Mutations in a minibinder against an Exiguobacterium phospholipase D-like protein

Target, the phospholipase D-like protein: MVLKSRITESESSIVLSVAAGQTIHLIEKCFVHAHPISNGYNYTPTKYITFRQANGGVMNKIYNIDRTFPIEMKSWEKEINQFDIPENIKKELTMYITSRYKDFDFDKAPKYKFYLLRLLCELPNNPHPPSNNAGGWYYDLKDLKESTGVVNTIKKSK

Starting binder, 65 residues: MSLREEFRRDPKRFLEAAGLPPPEGEFSPEEVRRVAEALGPDSPAGREFMRAMEDDDLYDSLFRN

The predicted pose of the binder on its target:
């Protein structure tokens, strides 16, 4: 079944899940996520995103995706300054980008897709997959909220 | 050059030379175990491979050129 049709039917139910074992603390600090615009990151659009942490893929927070946009990385400062967004969000984007360049392999593609996030809820039940792996996975929001620990994806990208 | 550096420099060639199939998508749990054992699960290279299974950017850096 193609996940795109389910998004149009229930905008509140589908959550994109990405493996962020290295970057989760930066995402949580800045409320920003980004990935290359390239073949390995072809996701079905969703309203919500969550992040699988290291050591088993626990997903302890769900975020609204308030906005997405591409940035040409060689001119990122100029592009961010031209966006019609609040100054505090420009500061968070700047902090995210500079931290990624400092501590991570961030210069792997000419363009990145950026996500501006807003916390939807915390998941104290610590839902996690039976086995974690890289990739964009999709969950039902209710399954994440109501799991007793192990939760199964609806679909995986690729 | 260390094993970690050899693996990181050309992971696909390294897996082929070791007789391990390159992935055509996500590694299966069995494939993860086989690669980790071939690299040495407690070695720097094995740990780097296992971290790539937990982070999309590390995975992309190693396996999607």

The site consisted mainly of target loops around G21, Y41, N55 and N133, along with the basic residues R100 and K156. The binder met it with the end of helix 4, helix 5, their adjoining loops, and a separate loop carrying E26 and F27. All structures and binding outcomes were predictions from modeled interfaces, not measurements. Each step mutated the working design, the best sequence up to that point.

Step 1 was E54P+D57F. Binder E54 had hydrogen-bonded to the target backbone at G21 and N55, while D57 bonded to target Y41 and formed a salt bridge with R100. The variant was predicted to associate far less readily and was dropped. No reliable pose emerged, plausibly because both carboxylates were lost and proline strained helix 4.

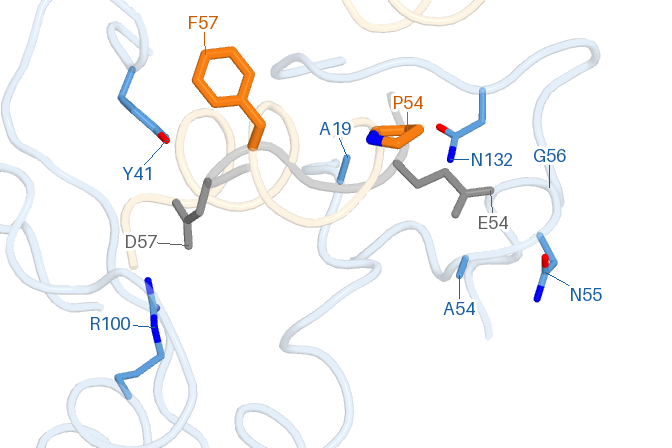
E54P+D57F overlaid on the earlier pose, with old side chains gray, new ones orange and target residues, including Y41, N55 and R100, blue. Here and below, any dashes link polar atoms that lie close in one sampled model; the text goes by what most predictions agree on, which may be fewer bonds.

Step 2 was F27L+D55S. The binder's F27 backbone had bonded to target N133, and D55 to the backbone of target G21 and Q22. The change seemed to hurt predicted binding badly and was discarded. The binder's placement became uncertain, and neither mutation could be singled out.

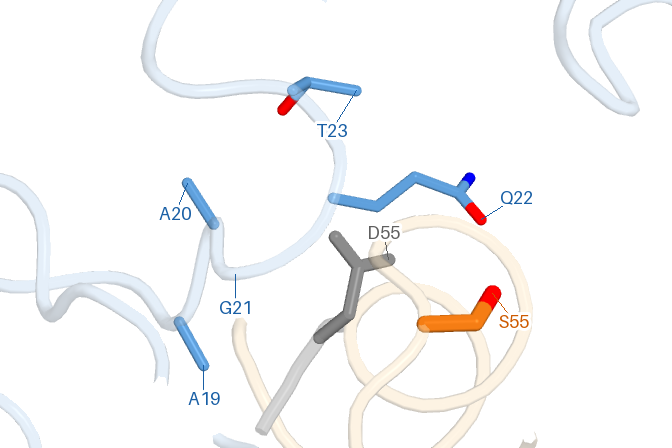
D55S overlaid on the earlier pose, near target G21 and Q22.

Step 3 was G25L+E26D+D56S. Binder G25 had grazed target K158, E26 had paired with target K156, and D56 had bonded to target A19, Y41, Y43 and G135. By the model's reckoning, this was a far weaker binder. It lacked a dependable pose, perhaps because the shorter side chains at 26 and 56 could not reach their partners.

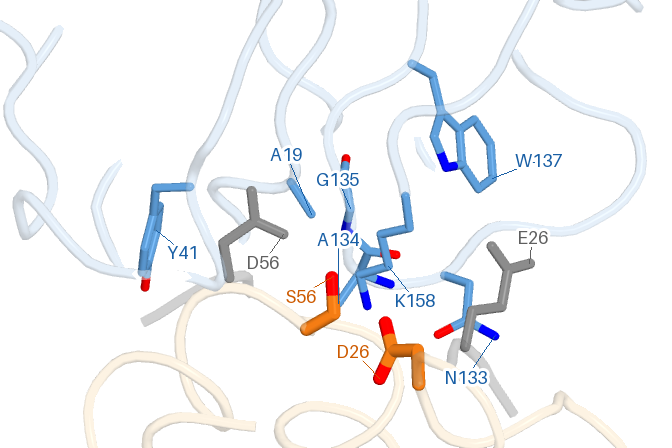
E26D+D56S overlaid on the earlier pose, near target A19, N133 and G135.

Step 4, E26R+F27W, changed both binder residues contacting target N133. The pair sharply reduced computed binding. No convincing complex formed; arginine may have repelled target K156, or tryptophan may have crowded the loop.

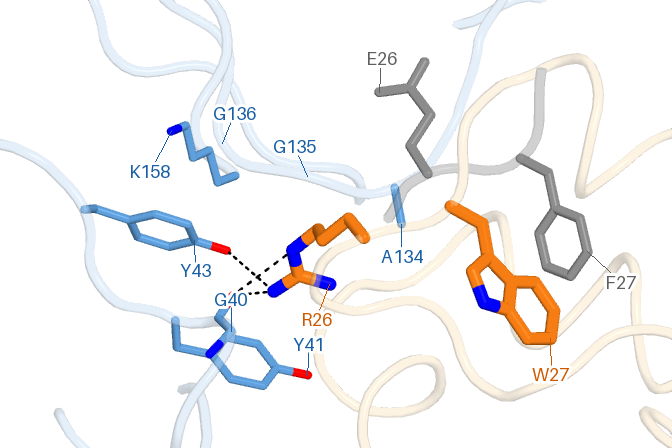
E26R+F27W with target Y41, Y43 and A134.

Step 5 was F27L+D56N+R64N. Binder F27 had contacted target N133, D56 had lain against target A19 and G135, and R64 had bonded to target G40. The modeled grip loosened greatly, leaving no trustworthy pose. Asparagine resembles aspartate in shape, so the charge at 56 may have mattered, although the other mutations confounded this.

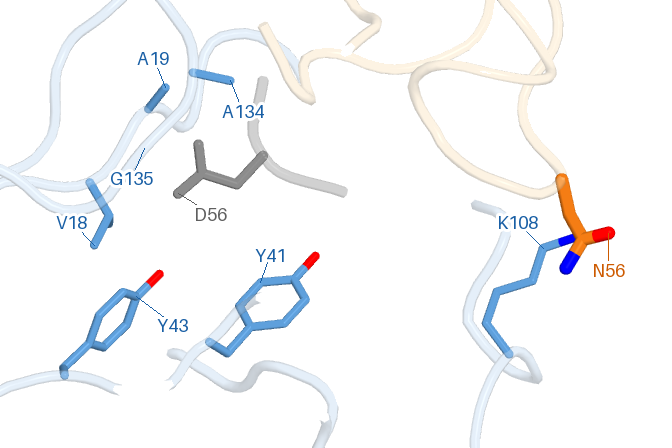
D56N overlaid on the earlier pose, near target A19, Y43 and G135.

Step 6, F27Q+D57M, altered the binder's partners for target N133 and for target Y41 and R100. Predicted binding was weaker than that of the working design. The pose was unresolved, but methionine could not have kept the salt bridge, a possible cause.

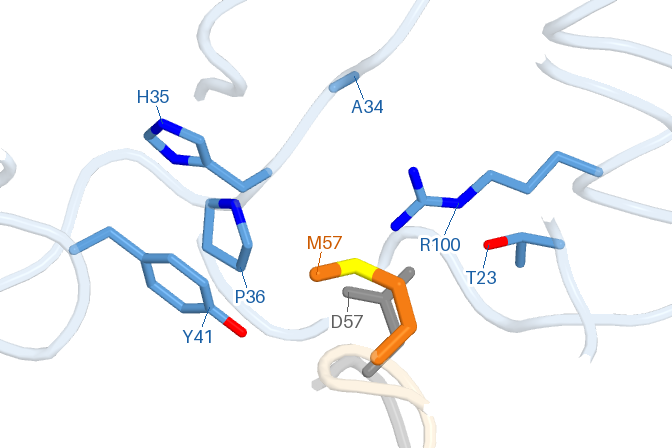
D57M with target T23, Y41 and R100.

Step 7 was D60E+R64L. Binder D60 had rested against target Y41, and R64 against target G40. The variant was predicted to associate far less readily, so the starting sequence remained the working design. Its placement was unreliable; a longer acid may have fitted poorly, and leucine offered no side-chain hydrogen bond.

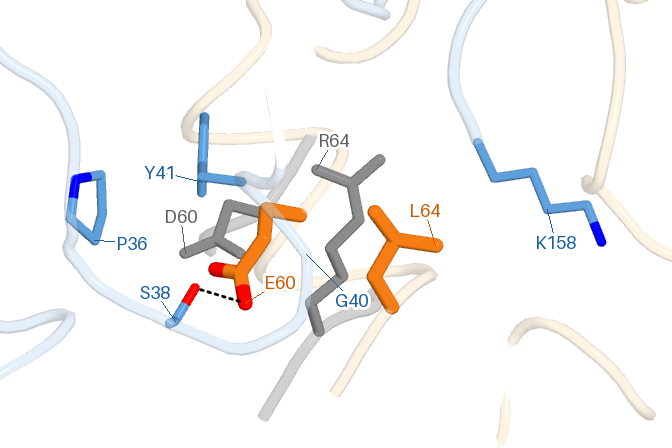
D60E+R64L with target P36, G40 and Y41.

Step 8, M50L+R51A+N65D, involved binder residues with no persistent target contact. The change seemed to help predicted binding, and the variant became the working design. Binder A51 brushed target Q22, while E54 gained hydrogen bonds to target N132 and the G56 backbone. Helix 4 may have settled more favorably, though no single mutation could be credited.

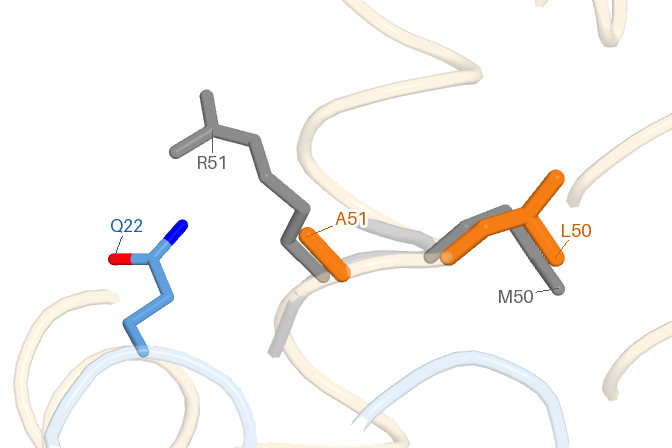
M50L+R51A with target Q22.

Step 9 was F27Y+D55K, at the binder positions that bonded to target N133 and to target G21 and Q22. The model rated it a far weaker binder and could not place it confidently. A long, positive lysine may have suited the close approach to the target backbone poorly.

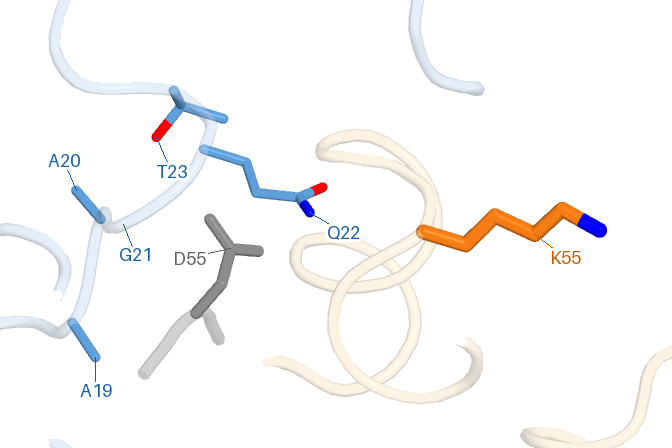
D55K overlaid on the earlier pose, near target G21 and Q22.

Step 10 was E48L+D55S. Binder E48 had made no lasting contact, whereas D55 had bonded to target G21 and Q22. The pair boosted predicted binding and was kept. S55 nestled against those residues without the hydrogen bonds. Binder D57 and L58 reached target F104, E26 bonded to target N133, and D56 lost its backbone bond to target Y41. The small serine may have let helix 5 shift toward F104, although leucine could also have stabilized helix 4.

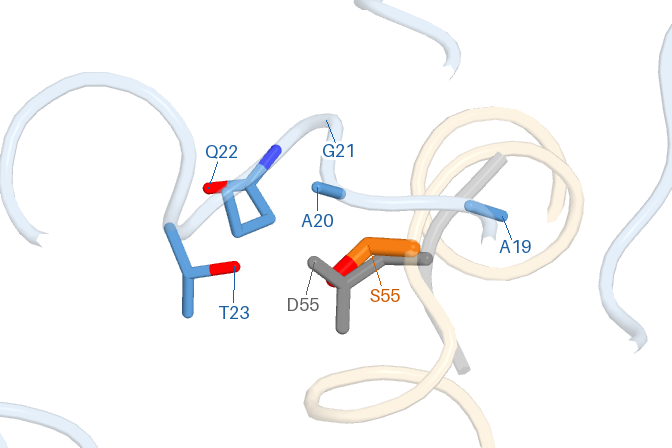
D55S with target A19 through T23.

Step 11 was P23E+F27L. Binder P23 had no regular partner, and F27 had held target N133 through its backbone. The modeled grip tightened, and both mutations were carried forward. L27 kept that bond and E26 lost its own to N133, so the contacts did not explain the gain. F27L and D55S, unfavorable together in step 2, now coexisted, suggesting that their effect depended on the surrounding sequence.

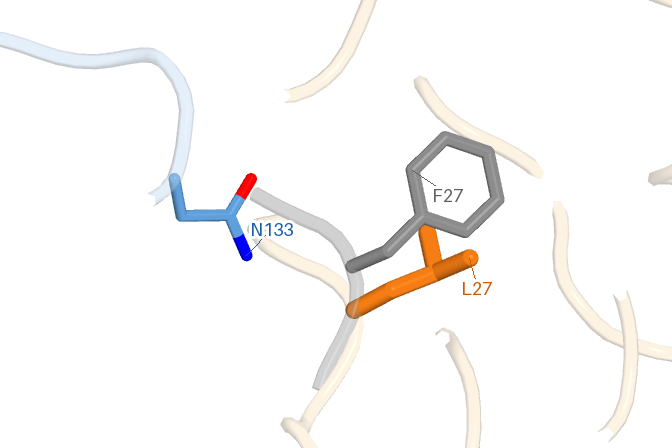
F27L with target N133.

Step 12, A17E+E37A, changed noncontacting residues in binder helices 2 and 3. Computed binding was weaker than that of the working design, which was retained. Neither new residue engaged the target, so the effect was presumably indirect.

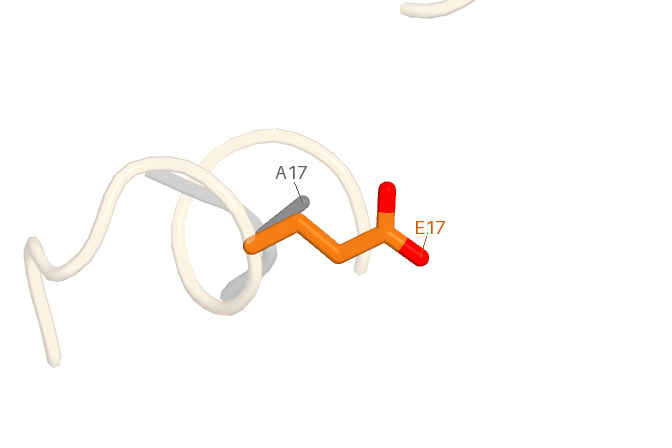
A17E, with no target residue close enough to draw.

Step 13 was A52S+D60S. Binder A52 had lightly touched target A134, and D60 by then bonded to and lay against target Y41 and K108. The variant was predicted to associate far less readily and had no credible pose. Serine at 60 may have lacked the reach and charge to replace aspartate.

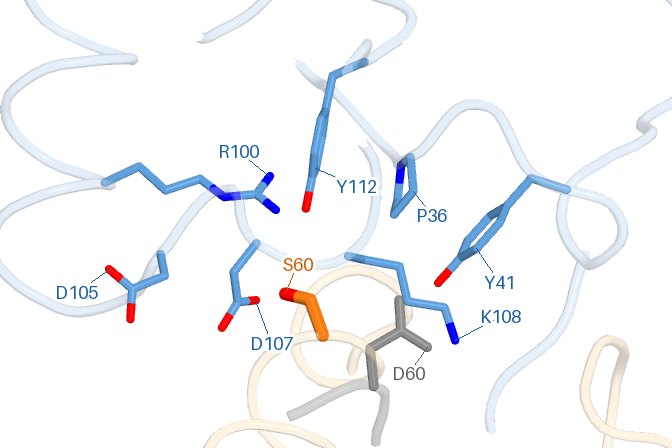
D60S with target Y41, R100 and K108.

Step 14, E6Q+E37A, altered binder helices 1 and 3 outside the interface. The change seemed to do little to predicted binding and was not kept. Neither replacement found a steady target partner, which probably explained the result.

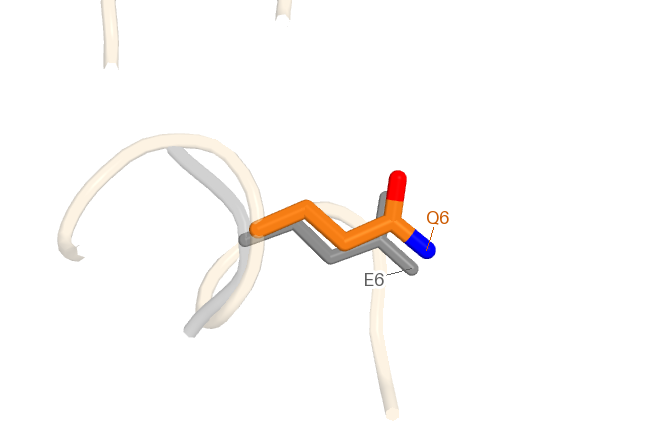
E6Q, with no target residue close enough to draw.

Step 15 was E26G+S61Y. Binder E26 had contacted target N133 and K156, and S61 had leaned on target F104. The pair greatly reduced predicted binding and left the pose in doubt. Losing the salt bridge, crowding F104 with tyrosine, or both could have been responsible.

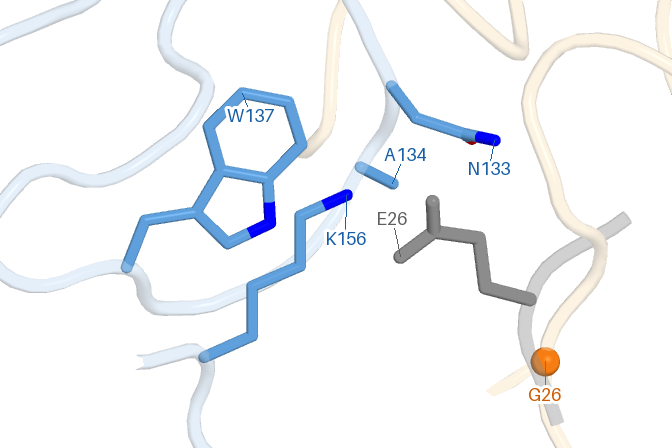
E26G overlaid on the earlier pose, near target N133, W137 and K156.

Step 16, R8L+E37A, involved binder residues without stable target contacts. The modeled grip neither tightened nor loosened appreciably, and the working design stood. Both positions stayed off the interface. With E37A present in two neutral variants, A17E became the likelier cause of the loss in step 12.

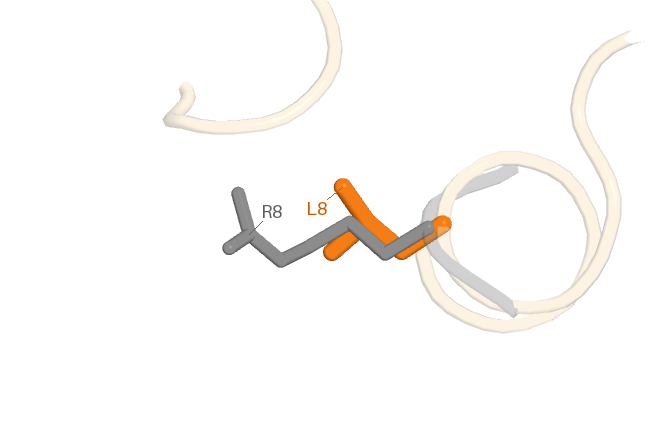
R8L, with no target residue close enough to draw.

Step 17 was E26Q+E54N. Binder E26 had paired with target K156, and E54 had bonded to target G21, N55, G56 and N132. Predicted binding was far weaker than that of the working design. No reliable pose remained, possibly because glutamine could not form the salt bridge and asparagine was too short to span the target loops.

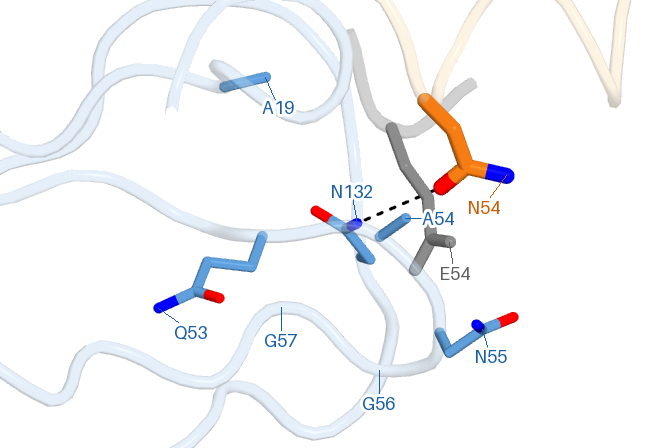
E54N with target N55, G56 and N132.

The best design overall came from step 11, carried P23E+F27L+E48L+M50L+R51A+D55S+N65D, and was predicted to bind far better than the start, with a confidently modeled interface.

Final binder: MSLREEFRRDPKRFLEAAGLPPEEGELSPEEVRRVAEALGPDSPAGRLFLAAMESDDLYDSLFRD

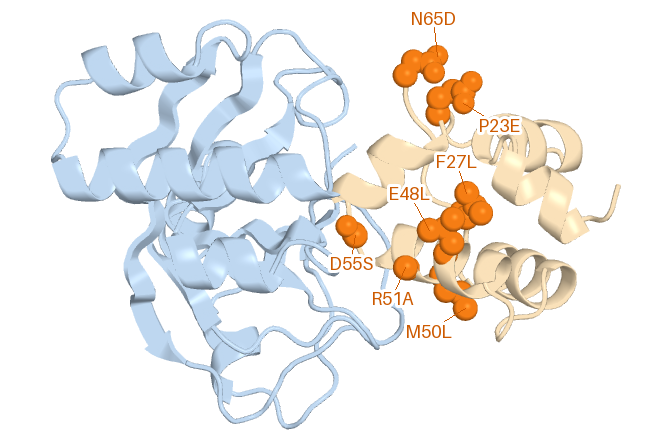
The final complex, with the target pale blue, the binder pale orange and side chains differing from the start as orange spheres.

The predictions favored an acidic binder face matched to the target's basic residues and exposed loop backbone. Binder E26 paired with target K156, and D57 with target R100. Binder E54 bridged target N55, G56 and N132, D56 linked target A19 and G135, and D60 engaged target Y41 and K108. Around these acids, the favored design placed a small serine at 55 against target G21 and Q22, L58 and S61 against target F104, and Y59 against target A134. The backbones of binder L27, M53 and R64 bonded to target N133, A134 and K108, respectively.

The predictions disfavored every variant that neutralized, reversed or resized one of those five acids, as well as those with lysine at binder position 55, tyrosine at 61 or glutamate at 17. Predicted gains came from keeping the five acids and adjusting helix 4 and the loops nearby. Because mutations always came in groups, these preferences for individual positions remained inferences.